# A two-helix minibinder for a MarR family protein

The binder covered a broad, mostly helical surface of a MarR family protein from Paraoerskovia marina, where aromatic and aliphatic side chains lay among charged and polar ones. The binder had 66 residues, forming two helices joined by a loop. Every structure and binding effect described here was predicted by computation, not measured.

Target sequence: MSAILVRQKFQTSVKVVKEAEIAPGVSRFVEDTGLLLEEAGFTRTGGRLVGWLLACDPPEQSAQDLSEALEASAGGISTTLRALQRGGFVERTARSGDRRAYYRVSPTAWEAMEGDQLRFVTSFRALLDDCLTADDAPVDLARLHRARQFFAFLEREIPQLWERFIQEEGASSP

Starting binder: EERERERERERRLRRILFVLYNIAFRPFQKRFAEALANGGEDIDDVFDKFLDLLRRILEIVERFLQ

Co-folded model of the target and the binder:
Amino acid sequence: MSAILVRQKFQTSVKVVKEAEIAPGVSRFVEDTGLLLEEAGFTRTGGRLVGWLLACDPPEQSAQDLSEALEASAGGISTTLRALQRGGFVERTARSGDRRAYYRVSPTAWEAMEGDQLRFVTSFRALLDDCLTADDAPVDLARLHRARQFFAFLEREIPQLWERFIQEEGASSP
Amino acid sequence: EERERERERERRLRRILFVLYNIAFRPFQKRFAEALANGGEDIDDVFDKFLDLLRRILEIVERFLQ
């Protein structure tokens, strides 16, 4: 009797922990992120994987954890993880006493991404300036001018956008 | 404790914003470069779609905070 009850309590506890890790807010975030990134050219599974890795607890996930959480094939998970690793968004880690590979959002990913973004925005704005002042400038200068204004705006505002958003949502800045 | 959990949640949300923005922006970098290489054709459409993307990222994060 007690061995059966212990097994039942263990199974119930594991189930409760998994359900708690996929709270309704997290599940909605994963689906919304999947839809958003699909529009940006990711697969639906790839976008959902990004959302899950951003929101999951613990932050380190094995490929099996990901396949189960997203109800996705091992092949789809593997392909997406390789792409995210190449982009610097995800890193492979190990756990003591566990031979499986684990994956997490890189702790330094956003610093590198922010730097790359600002570098691109600045370079592209400069390219637009060159195009707009060239002797053989394109005939549709209005579209190029609008793009130049947008990237100049981004160049000024990206560093502050995060800070203003946090303040408008009631969060404290440190 | 409750205050510690709130601070960690805020740090996680900041990370989410930056990662989503950067991941979603990368394909648009290519689209902008292609539009410029094509003489600026479609650049207004790419621009408008990117602004819509930014709005949707903020909406997703706002919903997640609730």

Each mutant was built on the best design so far, called the current lead, and compared with it. All substitutions were in the binder.

1. The first mutant combined Leu13 to Ala, Phe18 to Arg and Arg26 to Tyr, all in helix 1. Leu13 had no steady contact, Phe18 lay against target Trp110 and Trp162, and Arg26 formed a salt bridge with target Asp116. The mutant came out ahead in the prediction and became the current lead. Arg18 kept both tryptophan contacts and added a salt bridge to target Glu114, while Ala13 and Tyr26 had no steady partners. The new charge pair plausibly helped, but the binder also shifted its position, and no single substitution could be credited.

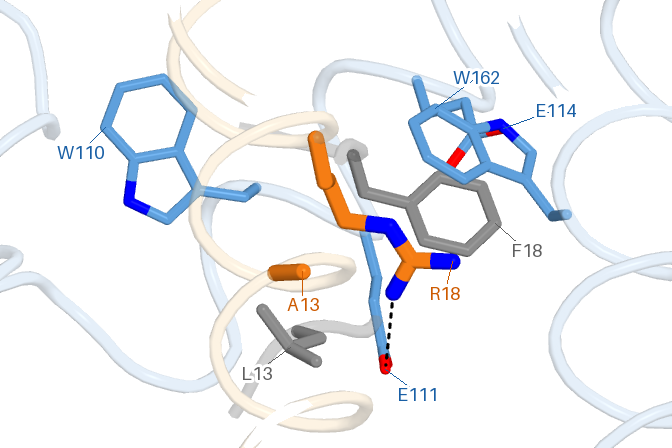
Phe18 to Arg and Leu13 to Ala, with old side chains in gray, new ones in orange, and target Trp110, Glu114 and Trp162 in blue. These views use one predicted model apiece and draw its polar contacts as dashes; a bond that most other predictions lack is treated as absent in the text.

2. Ile60 to Lys changed a helix 2 residue that touched target Phe29, Asp32 and Leu36. This mutant was expected to be a weaker binder and was dropped. The lysine paired with Asp32 but lost Phe29, and binder Ile57 lost target Leu36. The salt bridge apparently did not repay the lost hydrophobic packing.

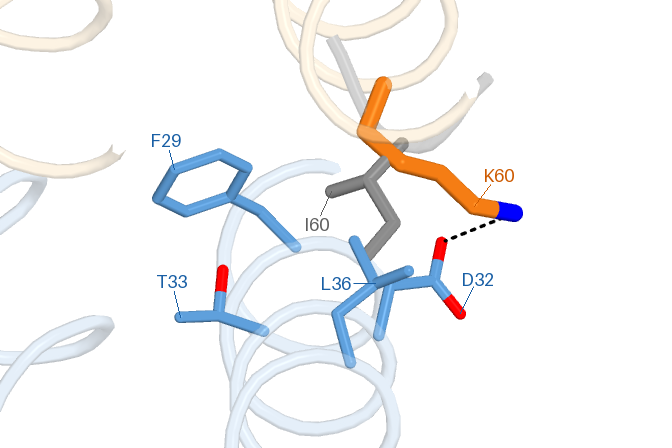
Ile60 to Lys beside target Phe29, Asp32 and Leu36.

3. Pro27, which rested on target Ala40 from within helix 1, was changed to Gly. The mutant came out far ahead in the prediction and was carried forward. Glycine only grazed target Ala40 and Phe42, but binder Val19 reached target Val105, and binder Tyr21 and Asn22 gained hydrogen bonds to target Gln117 and Glu114, respectively. Proline distorts helices, so its removal may have let the neighboring turns settle against the target.

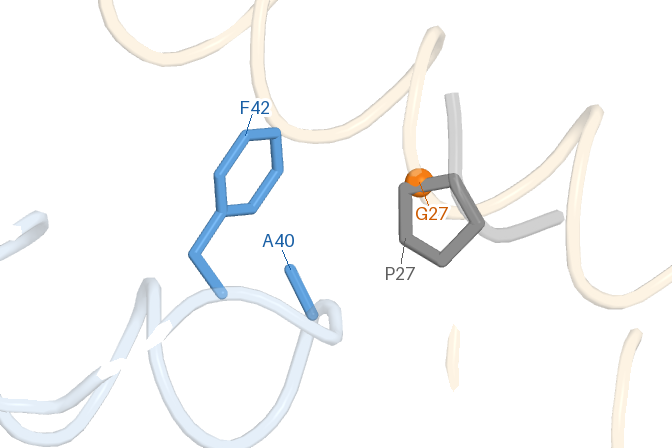
Pro27 to Gly near target Ala40 and Phe42.

4. Leu53 to Arg replaced a helix 2 side chain lying against target Leu36, Glu39 and Ala40. The prediction put it behind the current lead, so leucine stayed. Arginine exchanged that packing for a salt bridge with Glu39, and binder Arg56 lost target Leu36. As at position 60, a charge pair seemed a poor substitute for nonpolar contact.

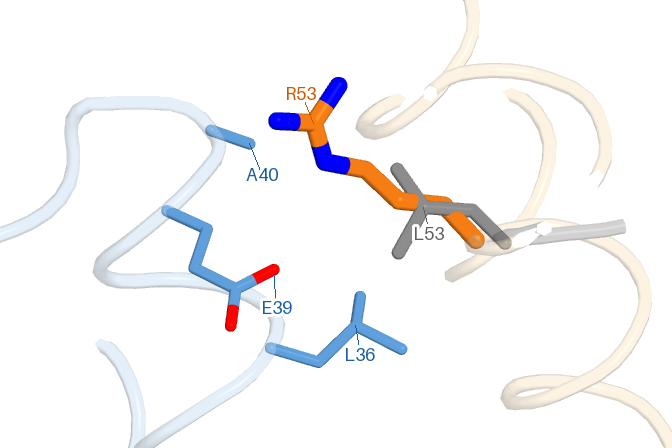
Leu53 to Arg with target Leu36, Glu39 and Ala40.

5. Arg18 to Tyr altered a residue that by then touched target Trp110, Glu114, Trp162 and Ile166, with a salt bridge to Glu114. The mutant was expected to be a much weaker binder, and arginine was retained. Tyrosine lay against target Trp110, Trp162 and Phe165, but Glu114 lost both the salt bridge and its hydrogen bond from binder Asn22. Together with the earlier phenylalanine, this suggested that an aromatic ring served less well here than a long side chain ending in a positive charge.

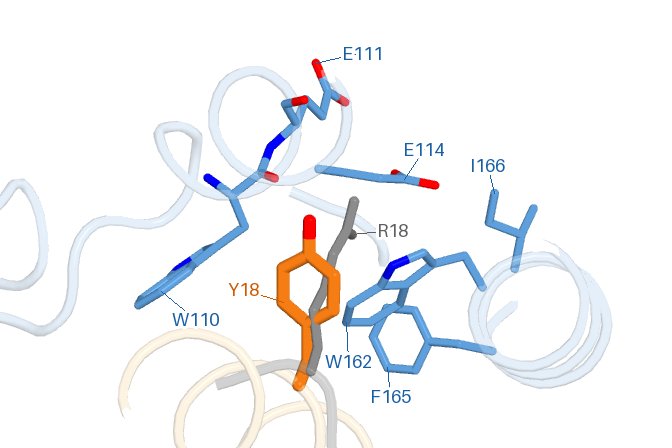
Arg18 to Tyr among target Trp110, Glu114, Trp162 and Phe165.

6. Asn22 to Gly and Phe32 to Leu in helix 1 came with Leu58 to Arg in helix 2. Asn22 touched target Trp110 and Met113 and hydrogen-bonded to Glu114 and Gln117; Phe32 met target Phe120, Phe124 and Phe151; Leu58 had no steady partner. Predicted binding was about the same, and the current lead stood. Gly22 made only a backbone hydrogen bond to Gln117, Leu32 kept only Phe151, and Arg58 stayed off the target. The contacts did not explain why these losses cost so little.

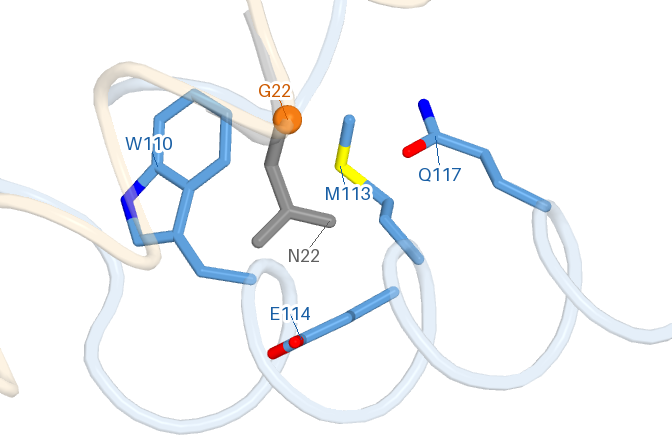
Asn22 to Gly with target Trp110, Met113, Glu114 and Gln117.

7. Asn22 to His changed the same partner of target Glu114 and Gln117, this time alone. It came out behind in the prediction and was discarded. Histidine still bonded to Gln117 and reached target Trp162, but lost the hydrogen bond to Glu114, while binder Arg18 lost its packing on that residue. Since glycine had also given up the bond without evident cost, crowding by the larger ring was the likelier cause.

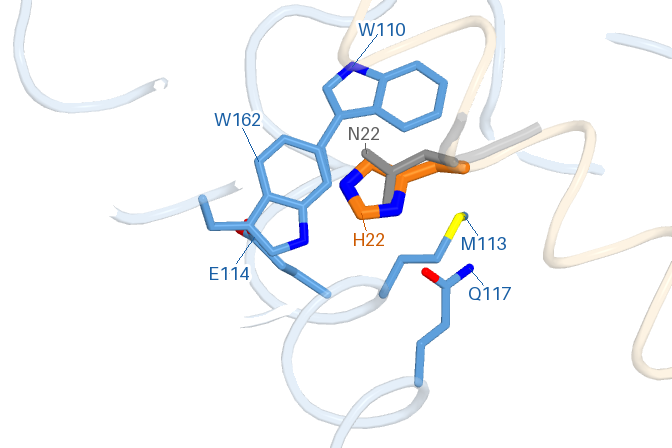
Asn22 to His amid target Trp110, Glu114, Gln117 and Trp162.

8. Ile23 to Met changed a helix 1 residue seated among target Leu37, Phe42, Val50 and Phe89. Expected to be a much stronger binder, this mutant became the current lead. Methionine touched the same residues, and binder Arg15 gained contact with target Leu54. A flexible, unbranched chain may have fitted the hydrophobic pocket better, though the contacts alone did not account for so large a gain.

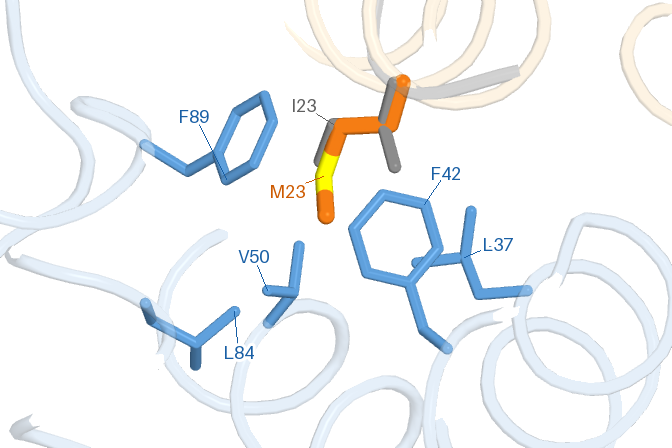
Ile23 to Met among target Leu37, Phe42, Val50, Leu84 and Phe89.

9. This mutant carried Tyr21 to Phe in helix 1, Gly40 to Thr in the loop and Asp52 to Arg in helix 2. Tyr21 hydrogen-bonded to target Gln117 and touched Ile158, the Gly40 backbone bonded to target Arg143, and Asp52 sat near the like-charged target Glu39. The mutant came out level in the prediction and was not kept. Both hydrogen bonds disappeared, Phe21 met target Ile158, Leu161 and Trp162, and Arg52 only brushed Glu39. New packing and reduced repulsion may have offset the lost bonds.

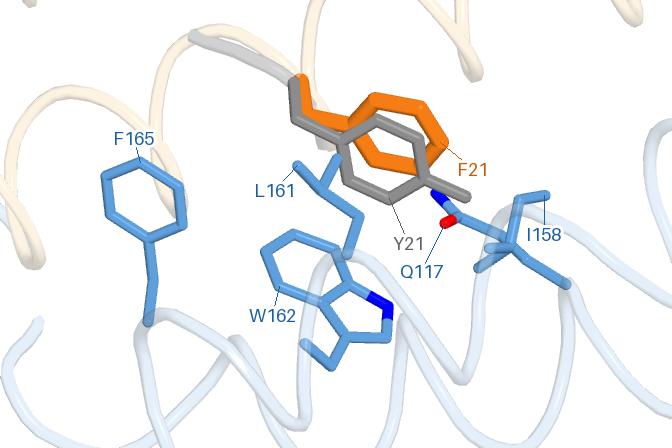
Tyr21 to Phe near target Gln117, Ile158, Leu161 and Trp162.

10. Leu20, which contacted target Leu36, Leu37 and Leu54 from helix 1, was changed to Met. The mutant was expected to bind about equally well, so leucine remained. Methionine lay against target Phe29 and Thr33 instead, apparently trading one patch for a comparable one.

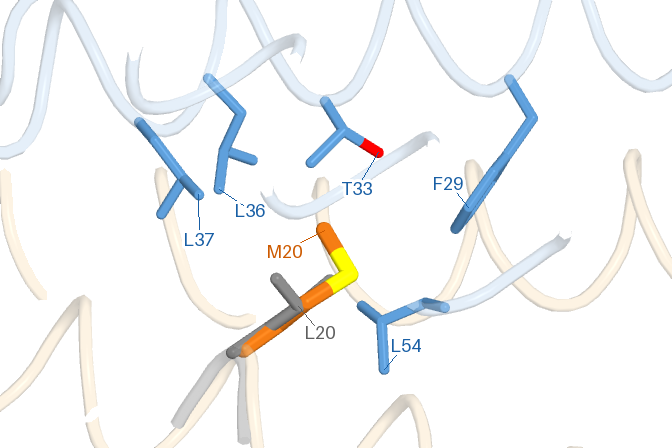
Leu20 to Met with target Phe29, Thr33, Leu36, Leu37 and Leu54.

11. Phe47 to Ile replaced a helix 2 ring resting on target Ala147, Phe150 and Phe151. The prediction placed it neither ahead nor behind, and the current lead was unchanged. Isoleucine held only Phe150, suggesting that the full ring was dispensable.

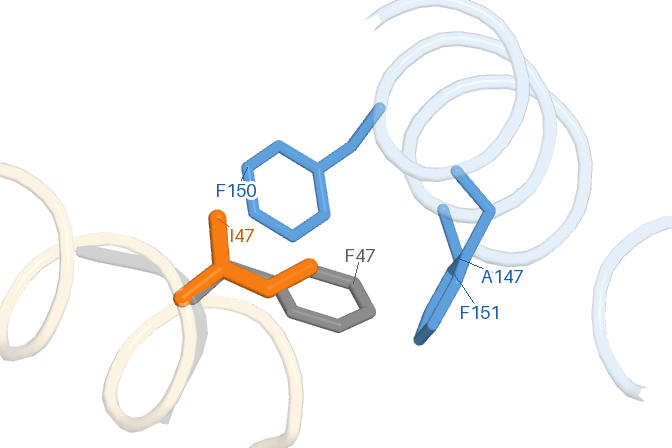
Phe47 to Ile beside target Ala147, Phe150 and Phe151.

12. Leu51 to Pro altered a helix 2 neighbor of target Phe150. Expected binding hardly moved, and the substitution was not adopted. Proline touched both target Phe150 and Phe153, and binder Phe50 also reached Phe150, perhaps compensating for proline's usual cost in a helix.

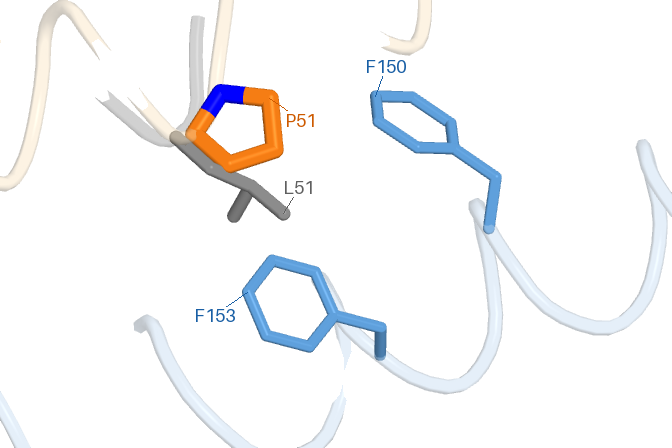
Leu51 to Pro near target Phe150 and Phe153.

13. Arg14 to Lys and Arg15 to Ser in helix 1 accompanied Leu51 to Met. Arg14 touched target Phe165 and paired with Glu168, Arg15 lay on target Leu54, and Leu51 met target Phe150. The prediction was roughly a tie, leaving the current lead in place. Lys14 moved to target Ile166, Ser15 scarcely reached Leu54, and Met51 added target Phe153. Neither arginine appeared essential in this combination.

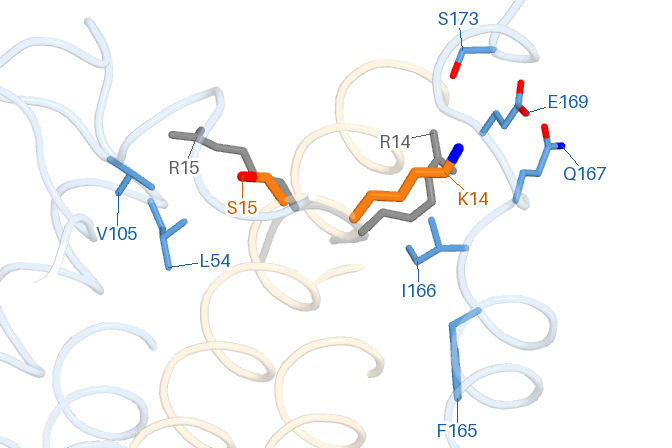
Arg14 to Lys and Arg15 to Ser with target Leu54, Phe165 and Ile166.

14. Val19 to Tyr, Leu20 to Ile and Tyr21 to Leu changed consecutive helix 1 residues. On the target, Val19 touched Leu54, Val105 and Trp110; Leu20 touched Leu36, Leu37 and Leu54; and Tyr21 met Gln117 and Ile158. The mutant came out far behind in the prediction and was dropped. Tyr19 added packing on target Phe89 and a hydrogen bond to its backbone, Ile20 met target Phe29 and Leu54, and Leu21 only skimmed target Leu161. Positions 20 and 21 had tolerated other changes, so bulk at 19 was a plausible cause, although it was not tested alone.

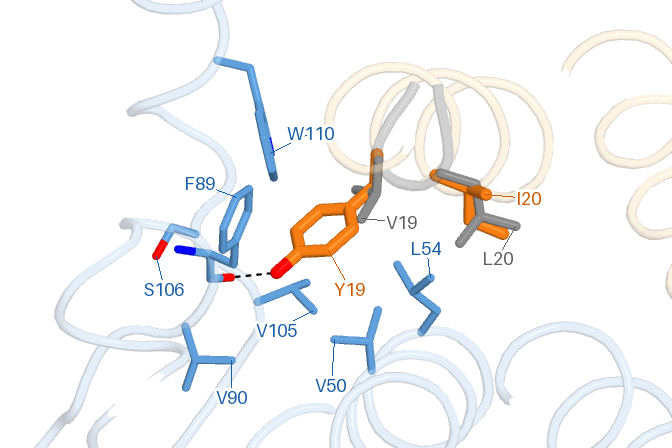
Val19 to Tyr and Leu20 to Ile among target Leu54, Phe89, Val105 and Trp110.

15. Gln29 to Leu and Phe32 to Ala in helix 1 were combined with Ile60 to Thr. Gln29 touched target Phe120; Phe32 met target Phe120, Phe124 and Phe151; and Ile60 lay on target Phe29 and Asp32. Expected to be neither a stronger nor a weaker binder, the mutant was set aside. Leu29 spread over target Gln117, Phe120 and Val121, possibly making up for Ala32, which hardly reached Phe151. Thr60, unlike the earlier lysine, preserved contact with target Phe29.

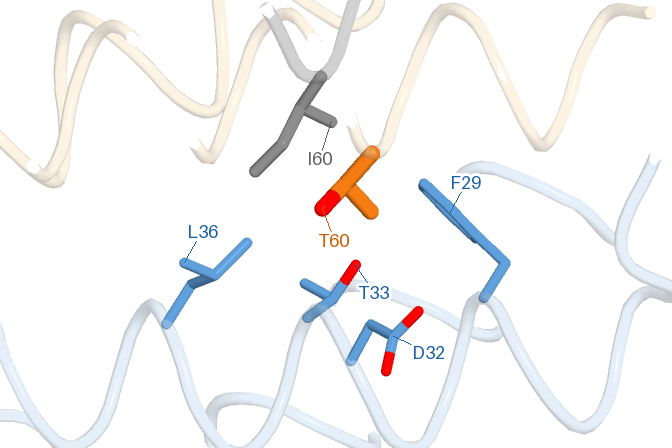
Ile60 to Thr beside target Phe29, Asp32 and Leu36.

16. Arg14 to Glu, Tyr21 to Ile and Leu36 to Trp all lay in helix 1. Arg14 met target Phe165 and Glu168, Tyr21 met target Gln117 and Ile158, and binder Leu36 touched target Phe124. The mutant came out about even in the prediction and was not carried forward. Glu14 touched target Ile166, Ile21 touched target Leu161, and Trp36 extended across target Phe124, Leu128, Arg143, Leu144 and Ala147. Its wider packing may have balanced the lost salt bridge and hydrogen bond.

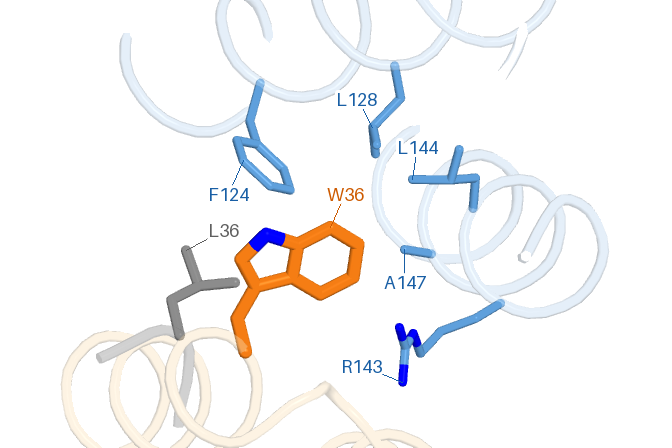
Binder Leu36 to Trp with target Phe124, Leu128, Arg143, Leu144 and Ala147.

The best design overall was mutant 8, which was expected to be a much stronger binder than the start. It carried Leu13 to Ala, Phe18 to Arg, Ile23 to Met, Arg26 to Tyr and Pro27 to Gly.

Final binder: EERERERERERRARRILRVLYNMAFYGFQKRFAEALANGGEDIDDVFDKFLDLLRRILEIVERFLQ

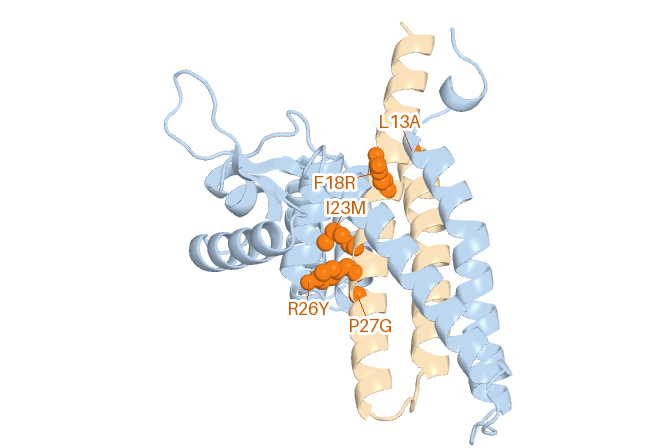
The final complex, with the target in pale blue, the binder in pale orange and side chains that differ from the start as orange spheres.

The predictions favored an interface centered on the middle of binder helix 1. They preferred arginine at 18 for target Trp110 and Glu114, methionine at 23 for the pocket around target Phe42 and Phe89, and glycine over proline at 27. A compact residue suited 22, and probably 19. On helix 2, they favored uncharged side chains at 53 and 60 that preserved packing on target Leu36 and Phe29. Binder positions 20, 47 and 51 accepted other nonpolar residues, while 14, 21 and 32 tolerated changes made in combination. The predictions argued against an aromatic ring at 18, histidine at 22, and trading hydrophobic contact for a salt bridge at 53 or 60.